Side-chain replacements in a minibinder against a bacterial RCK domain protein

The target is a bacterial RCK N-terminal domain-containing protein.

Target sequence: MKSLIIGSSNNLKKISELLIEKIDDLFFLNSEQFKFSSWAALNRDNVTFYNGEAKEIDTLLKAGLEDSDIIIIDMGDDAESLFVAQKCNINLSNAIFIILEDMSISDIFEDLGFIILDSSNLTLDKVVKYIEKFK

Starting binder sequence: MSKKELSKKEMKELKERLRKKMKGFEKRVKKLKKLNKNKDTKAVKALGMVMKALQDFLDDDDITEKQLDKIDKQLDILIDKMEKAIKRIEKQ

The predicted pose of the binder on its target:
């Protein structure tokens, strides 16, 4: 099972640290300016780090979007997260999880097929249930 | 019906139909913004970003029929939800 993790939020770091034992391959995608060295605890044999502009579909494809079973997005801004998520969604992703700061808009995007995680009460439950459903 | 690949002409016609549907979506976002006293609520901003992402695909020369079909289905969902929201506000 492969996961594509997009963004650099502290919430993404925390959820990735919990997932690293549960996923066969983790791919991280962040901007050219982001230094993955600040996430050194995630530097393991099953992790690949990729720098690129996540808002560009070519970058998402190079990061292995089409081969990913799980995509988790937190751009640090809800509007940016939704932009990237929608680009992933049009390109035939399986599960797209979005960490949102403002849950008042979650119902719109759940109807579009996204799985919403609350940034202020972040848990792995929805992600783990999805992983275990497909075993 | 059997599946068949769309011709170059049929793909162009599909893209034109979806551009019209996108304009319909845009009009509904503007109407919802007007009903909210021209404020950029978080919902209006979120819908605007979804619209921008879909527009980028429709402007891509390499877009596939499968992507266009997905855009079409996404637009149907978005337009339906917005029509219901607008009617609800106007009925108050």
């Amino acid at each position: 099972m492969k996961s594509l993790i997009i963004g650099s939020s502290n919430n993404l770091k925390k959820i990735s640290e919990l997932l690293i034992e549960k996923i066969d391959d983790l791919f991280f995608l962040n901007s050219e300016q982001f230094k993955f060295s600040s996430w050194a605890a995630l530097n393991r044999d099953n992790v690949t780090f990729y720098n690129g502009e996540a808002k560009e579909i070519d970058t998402l494809l190079k990061a292995g979007l089409e081969d990913s079973d799980i995509i988790i997005i937190d751009m640090g801004d809800d509007a940016e997260s939704l932009f990237v998520a929608q680009k992933c969604n049009i390109n035939l992703s399986n599960a797209i999880f979005i960490i949102l700061e403002d849950m008042s808009i979650s119902d719109i995007f759940e109807d579009l097929g996204f799985i919403i995680l609350d940034s202020s009460n972040l848990t792995l439950d929805k992600v783990v249930k999805y992983i275990e459903k497909f075993k | 019906m059997s599946k068949k690949e769309l011709s170059k002409k049929e793909m162009k016609e599909l893209k034109e139909r979806l551009r019209k549907k996108m304009k319909g979506f845009e009009k509904r976002v503007k109407k919802l913004k007007k009903l909210n006293k021209n404020k950029d609520t978080k919902a209006v901003k979120a819908l605007g970003m979804v619209m921008k992402a879909l527009q980028d695909f429709l402007d891509d020369d390499d877009i596939t029929e499968k992507q266009l079909d997905k855009i079409d289905k996404q637009l149907d969902i978005l337009i339906d939800k917005m029509e219901k929201a607008i009617k609800r506000i106007e009925k108050q």

All structures and effects described here come from computation, and none from experiment.

The first candidate makes the replacements D56S and I77M in the starting binder, the running best until something improves on it. Binder Asp56 forms a salt bridge with target Lys87, and binder Ile77 rests against target Asp111 and Leu112. In terms of predicted binding, the pair makes the binder inferior to the running best, and it is dropped. Met77 keeps the same neighbours, while Ser56 offers Lys87 only a hydrogen bond. Losing the charge pair is a plausible cost.

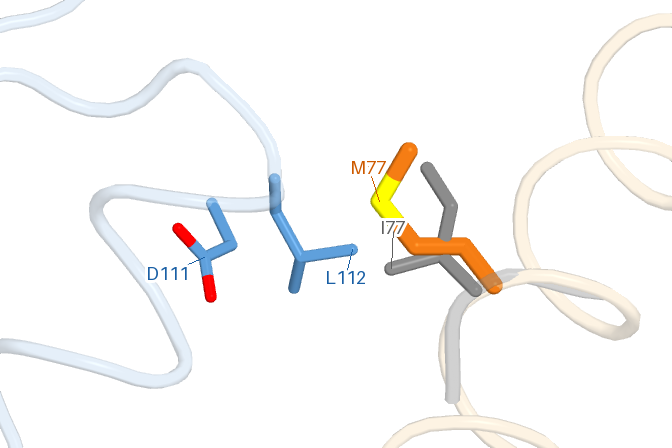
I77M beside target Asp111 and Leu112, with the old side chain in gray, the new one in orange and target residues in blue. Throughout, dashed lines are the polar contacts of just the one model drawn; some don't hold up in repeat predictions, and the text doesn't count them.

Next come M49V, F57W, K66F and Q67V. Binder Met49 touches target Ala79 and Phe83, Phe57 lies against target Ile57, Lys87 and Ile90, and Gln67 meets target Ile90 and hydrogen-bonds to Asn91. Binder Lys66 has no steady partner. This variant is expected to bind less tightly than the running best. Trp57 adds a bond to the target's Lys87 backbone and Phe66 reaches target Asn91 and Leu92, but Val67 cannot keep the Asn91 bond. Binder Leu54 and Ile71 both leave Ile90, suggesting that the larger rings disturb the packing there.

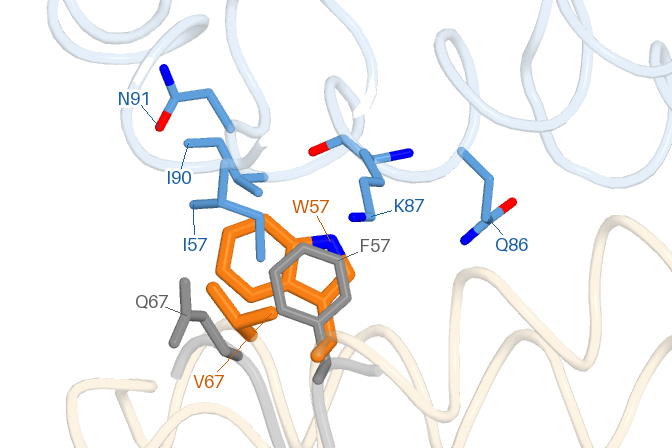
F57W and Q67V among target Ile57, Gln86, Lys87, Ile90 and Asn91.

K70V and Q74H alter the binder's third helix. Lys70 lies along target Asn89 and Ile90, and Gln74 hydrogen-bonds to target Gln86 and the Leu112 backbone. Relative to the running best, the modelled interaction becomes weaker. His74 bonds to Gln86 and Asn89 but misses the backbone, and Val70 touches only Ile90. Both new side chains may lack the necessary reach.

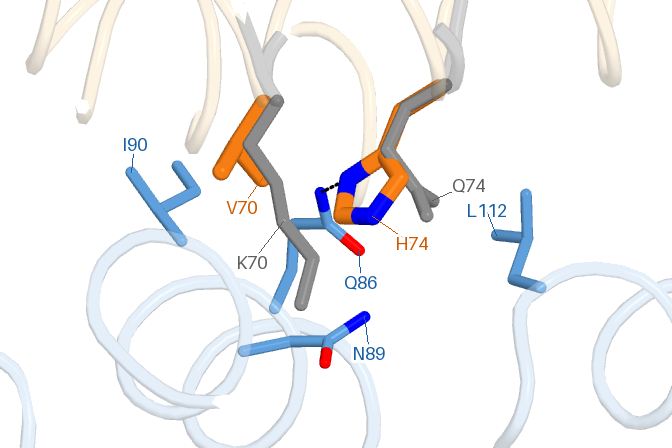
Q74H and K70V with target Gln86, Asn89, Ile90 and Leu112.

A53F and K81N replace an alanine facing target Phe83 and Gln86, and a lysine that touches target Ile108 and pairs with Asp111. For binding, the result is predicted to be inferior to the running best. Phe53 extends to target Lys87 and Ile90, and Asn81 bonds to the Ile108 backbone. However, the salt bridges to target Asp111 and Asp102 disappear, which may outweigh the extra packing.

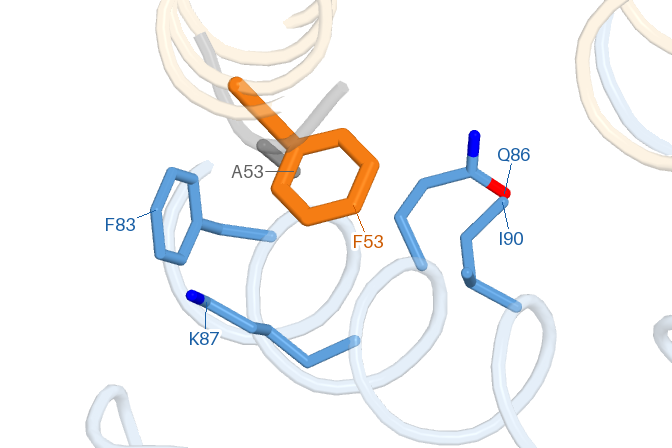
A53F with target Phe83, Gln86, Lys87 and Ile90.

A46F, V50T, D56I and Q67I are tried together. Binder Ala46 and Val50 both touch target Phe109, while Asp56 and Gln67 make polar links to target Lys87 and Asn91. The variant is expected to bind far less tightly than the running best. No reliable bound arrangement emerges, so there are no contacts to explain the result or single out a replacement.

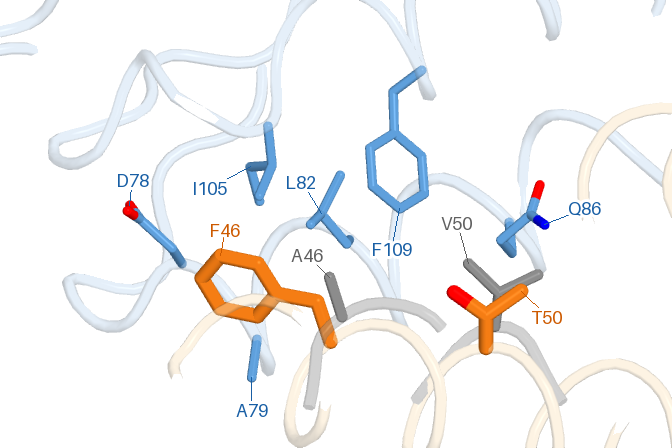
A46F and V50T near target Asp78, Ala79, Leu82, Gln86, Ile105 and Phe109.

K70S and I71M change two binder residues that lean on target Ile90. Compared with the running best, the computed interaction is much weaker. Ser70 only grazes target Asn89, Met71 finds no lasting contact, and binder Gln74 loses its bond to the target backbone. Uncovering the hydrophobic Ile90 side chain probably accounts for part of the loss.

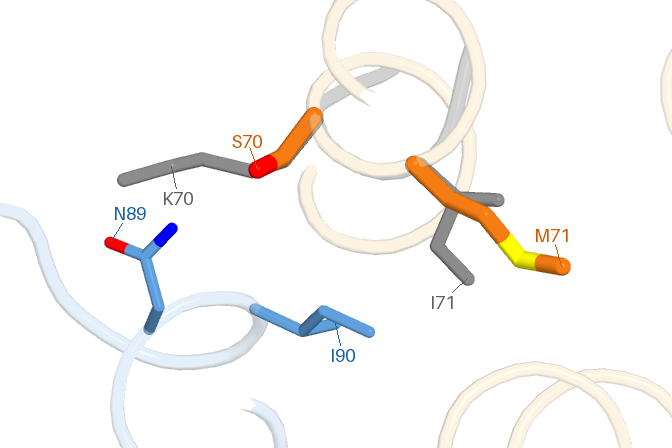
K70S and I71M beside target Asn89 and Ile90.

K30N sits in the binder's first helix, where Lys30 has no steady contact with the target. In predicted binding, it leaves the binder on par with the running best. Asn30 also stays off the interface, which likely explains the indifference. Lys30 is retained.

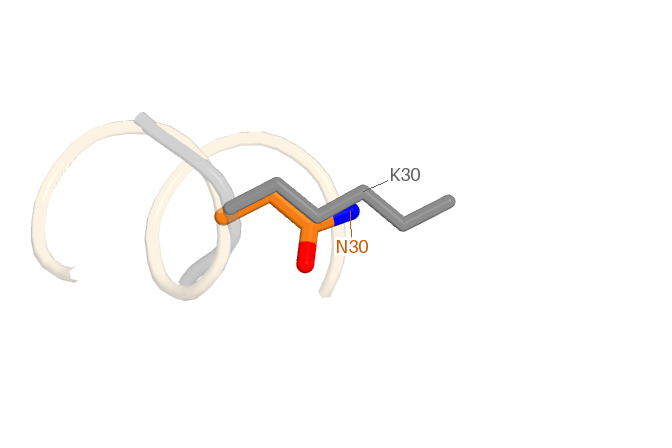
K30N, with no target residue close enough to draw.

Q74R alone replaces the glutamine linking target Gln86 and the Leu112 backbone. The Q74R variant is predicted to bind less tightly than the running best. Arg74 keeps the backbone bond and adds one to target Asn89, but now merely rests against Gln86. The site seems to prefer a neutral amide, which can both donate and accept hydrogen bonds.

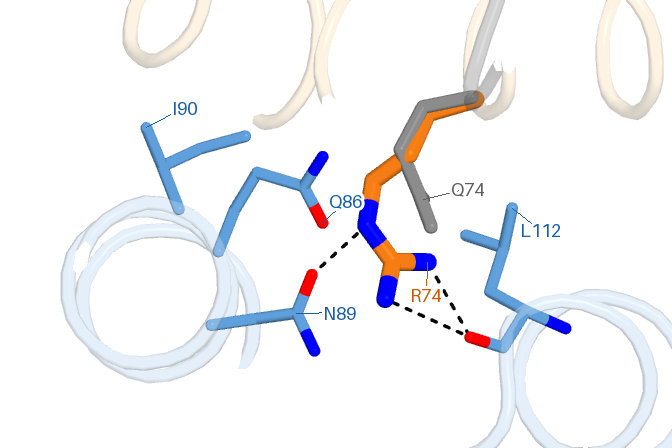
Q74R with target Gln86, Asn89, Ile90 and Leu112.

The next candidate combines K52Y, A53V, F57E and K66F. Binder Lys52 and Ala53 touch target Phe83, Phe57 covers target Ile57, Lys87 and Ile90, and binder Lys66 is free. Against the running best, the modelled interaction is far weaker. Tyr52 and Val53 stay on Phe83, and Phe66 meets target Leu92. Glu57 pairs with Lys87 but abandons target Ile57, while binder Val50 and Leu54 leave target Gln86. A carboxylate is probably a poor substitute for a ring on this largely hydrophobic patch.

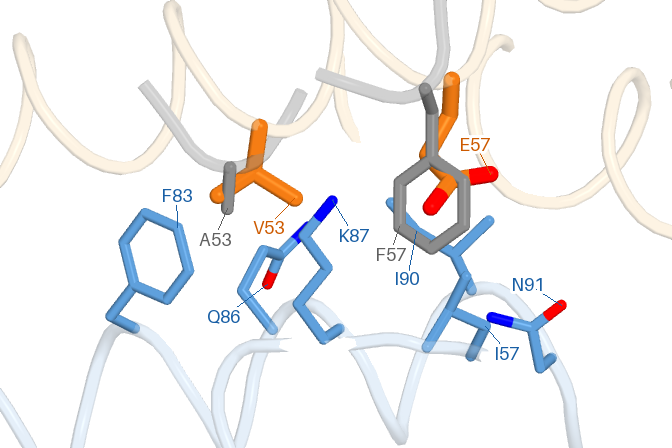
F57E and A53V among target Ile57, Phe83, Gln86, Lys87, Ile90 and Asn91.

A46S, L54K, Q67R and K70Q follow. Binder Ala46 touches target Phe109, and the other three original residues all touch target Ile90. As a binder, this candidate is computed to be inferior to the running best. Ser46 makes only glancing contacts, Lys54 and Gln70 bond to target Gln86 and Asn89 respectively, and Arg67 loses the bond to target Asn91. New salt bridges form elsewhere, but apparently cannot compensate for binder positions 54, 70 and 71 all leaving Ile90.

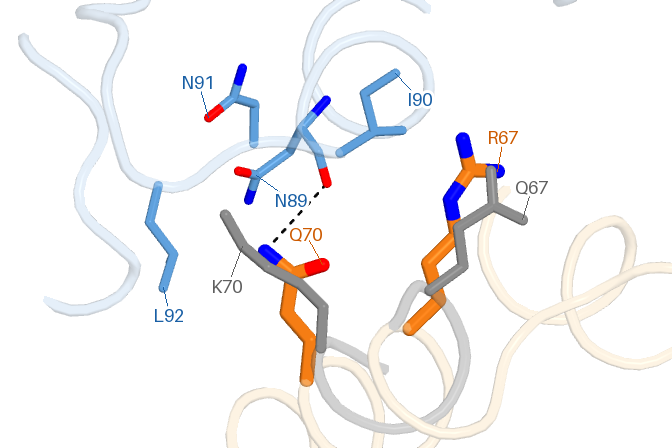
K70Q and Q67R with target Asn89, Ile90, Asn91 and Leu92.

K70R and A85L replace the lysine lying on target Asn89 and Ile90 and an alanine with no steady partner. The variant is expected to bind more tightly than the running best, and both replacements are carried forward. Arg70 packs against target Ile90 and Leu92 and bonds to the backbone of Ile90 and Asn91. Its guanidinium group plausibly suits the carbonyls exposed where the target helix ends. Leu85 only brushes target Ile105 and Ile108, but binder Ala43 and Leu47 now reach Ile105, so either replacement may contribute.

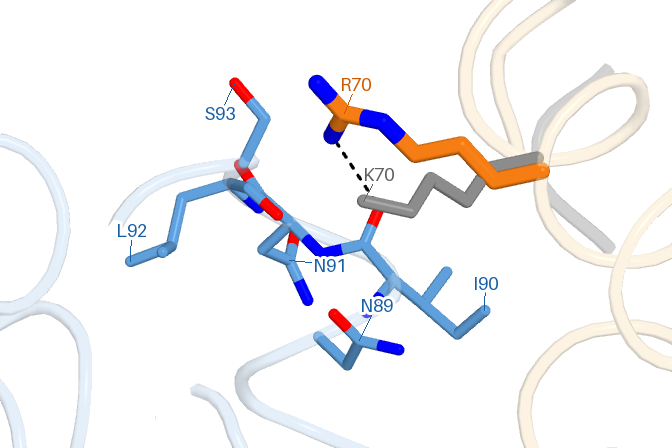
K70R alongside target Asn89 through Ser93.

R70I and I77R remove that backbone-binding arginine and the isoleucine resting on target Asp111 and Leu112. Relative to the new running best, the predicted interaction is much weaker. Ile70 touches target Asn89, Ile90 and Asn91 without hydrogen bonds, and Arg77 scarcely meets its neighbours, forming no salt bridge with Asp111. Each site appears to lose the chemistry that held it.

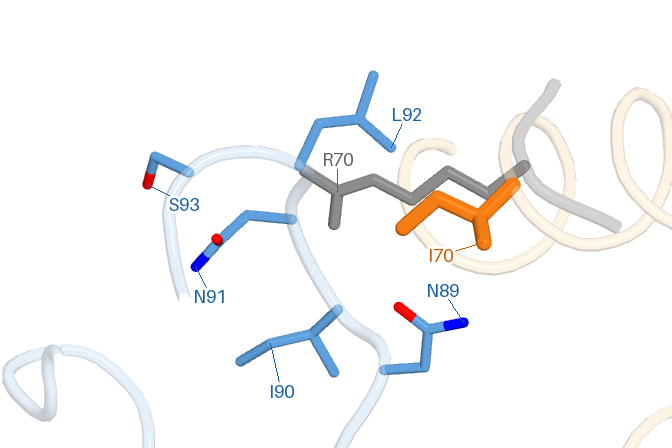
R70I alongside target Asn89 through Ser93.

A43L enlarges a residue in the binder's second helix that touches only target Ile105. In terms of modelled binding, it makes the binder superior to the running best, and it is kept. Leu43 spans target Ile105, Ile108 and Phe109, binder Val50 regains Phe109, and Gln74 adds a bond to target Asn89. The leucine likely fills space over this hydrophobic patch that alanine leaves open.

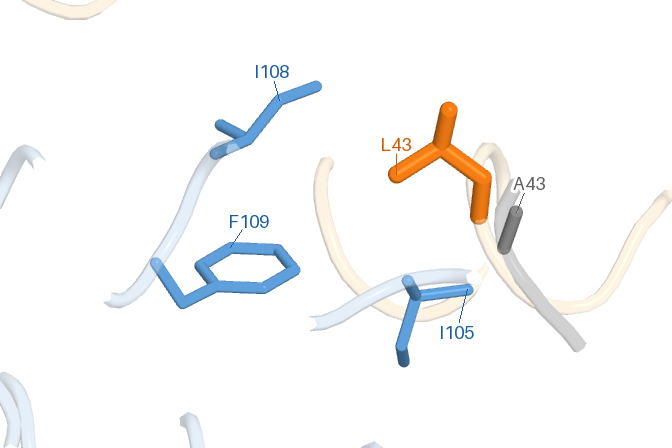
A43L with target Ile105, Ile108 and Phe109.

A46E, D56S, F57Y and L78Q arrive together. Binder Ala46 touches target Phe109, Asp56 and Phe57 flank target Lys87, and Leu78 meets target Leu112. This variant is predicted to bind far less tightly than the running best. Glu46 lands near the like charge of target Asp78, Ser56 gives up the salt bridge, and Tyr57 gains hydrogen bonds but leaves target Ile57. Gln78 sets a polar group against Leu112. Charge repulsion and poorer hydrophobic contact could both contribute.

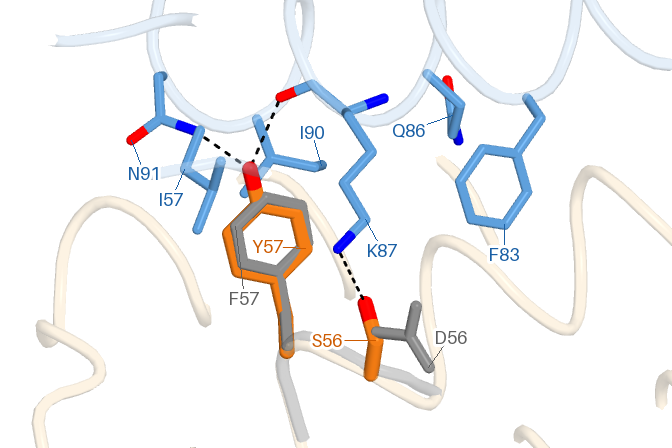
F57Y and D56S among target Ile57, Phe83, Gln86, Lys87, Ile90 and Asn91.

A46I and I77F add bulk where binder Ala46 meets target Phe109 and Ile77 meets target Asp111 and Leu112. The computed interaction becomes much weaker than that of the running best. Ile46 also reaches target Ala79, Leu82 and Ile105, but binder Leu43 and Leu47 lose Phe109, and Phe77 retains only Leu112. The branched isoleucine may wedge its neighbours away, although its effect cannot be separated from that of the ring.

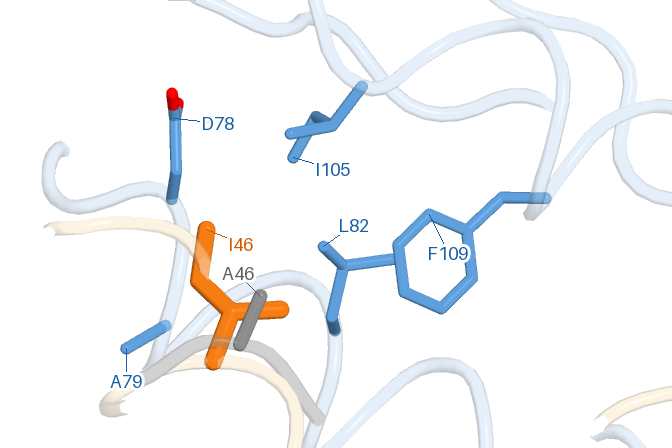
A46I with target Asp78, Ala79, Leu82, Ile105 and Phe109.

Another candidate carries K52Q, R70Q, Q74M and I77R. Binder Lys52 touches target Phe83, Arg70 and Gln74 hydrogen-bond to the target backbone, and Ile77 lies on target Asp111 and Leu112. For binding, the set is predicted to be far inferior to the running best. Gln52 stays on Phe83, but Gln70 and Arg77 make only faint contact, and Met74 simply rests on target Gln86. The third helix has lost its main hydrogen bonds, the likeliest cause.

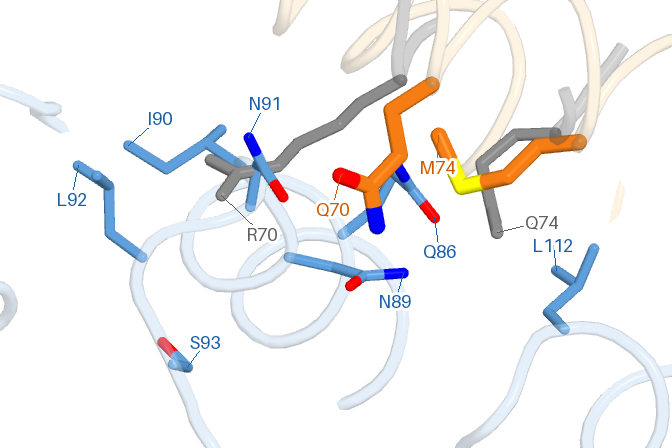
R70Q and Q74M with target Gln86, Asn89 through Ser93, and Leu112.

A46K, M49A, K52Q and R88K come next. Binder Ala46 touches target Phe109, Met49 and Lys52 share target Phe83, and binder Arg88 has no steady partner. The variant is expected to bind more tightly than the running best, and all four replacements are adopted. Lys46 runs along target Asp78, Leu82 and Phe109, forms a salt bridge with target Asp102, and hydrogen-bonds to the loop at Asp102 and Ser104. Ala49 and Gln52 keep their predecessors' contacts, Lys88 remains free, and Leu43 now touches only target Ile105. A flexible, positively tipped chain in an acidic region is the most plausible source of the gain, though A46K is not tested alone.

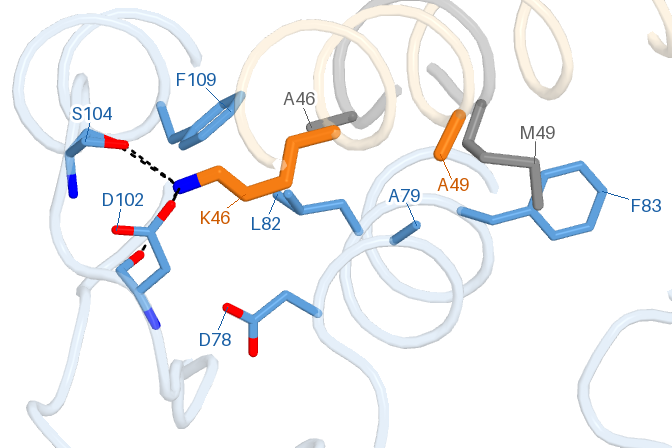
A46K and M49A among target Asp78, Ala79, Leu82, Phe83, Asp102, Ser104 and Phe109.

I77L changes the branching of the binder side chain on target Asp111 and Leu112. Relative to the running best, the predicted interaction is neither stronger nor weaker. Leu77 touches both more lightly, suggesting that close packing here is not essential. Ile77 stays.

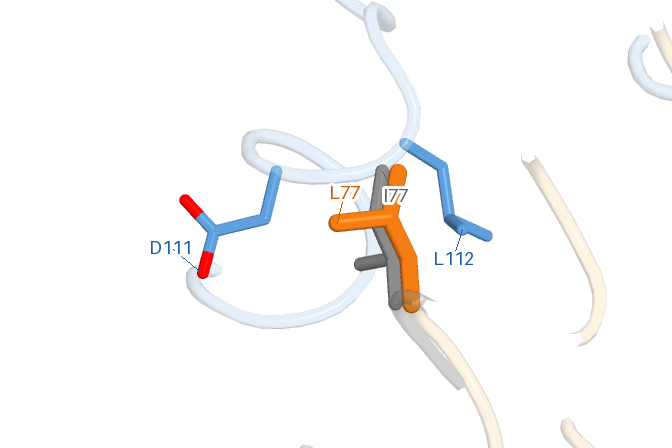
I77L beside target Asp111 and Leu112.

D56K, R70F, I71Y and I77K replace the partner of target Lys87, two residues on target Ile90, and the isoleucine on target Asp111 and Leu112. In modelled binding, they make the binder far inferior to the running best. The binder shifts position, with Phe70 and Tyr71 moving onto Leu112, Lys77 losing contact, and Lys56 sitting near the like charge of target Lys55. The reversed charge and two bulky rings probably cannot be accommodated in the earlier arrangement.

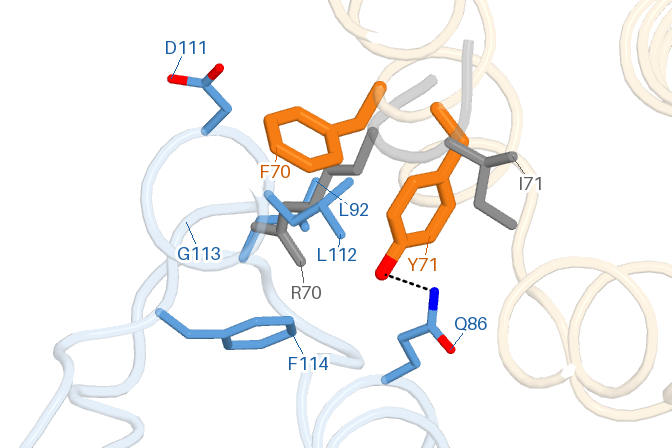
R70F and I71Y, with the old binder laid onto the new pose, near target Gln86, Leu92 and Asp111 through Phe114.

The best design overall carries A43L, A46K, M49A, K52Q, K70R, A85L and R88K. It is predicted to bind far better than the starting binder, and its interface is modelled with confidence.

Final binder sequence: MSKKELSKKEMKELKERLRKKMKGFEKRVKKLKKLNKNKDTKLVKKLGAVMQALQDFLDDDDITEKQLDRIDKQLDILIDKMEKLIKKIEKQ

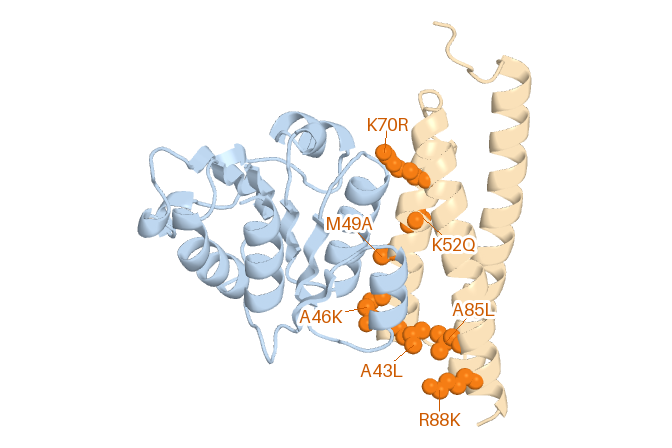
The whole final complex, with the target in pale blue, the binder in pale orange and side chains that differ from the start as orange spheres.

The predictions favor a binder whose second and third helices cover the target's hydrophobic patches and secure the edges with polar contacts. Binder Leu54, Phe57 and Ile71 surround target Ile90, Leu43 and Leu47 cover target Ile105, and Leu78, with isoleucine or leucine at 77, meets target Leu112. Small side chains at binder positions 49, 50 and 53 fit against the target helix bearing Phe83 and Gln86.

The favored polar residues are lysine at 46 for target Asp102 and Ser104, aspartate at 56 for target Lys87, glutamine at 67 for target Asn91, arginine at 70 for the target's Ile90 backbone, glutamine at 74 for target Gln86, Asn89 and the Leu112 backbone, and lysine at 81 for target Asp111. Single replacements support the preferences for Leu43 and Gln74, while most others are inferred from contacts and combined changes.

The predictions disfavor candidates that put an acidic or bulky hydrophobic residue at binder position 46, place a charge at 54, 57 or 77, remove the aspartate at 56, or leave position 70 without a long basic side chain. Extra contacts tend not to help when they come at the cost of the packing around target Ile90.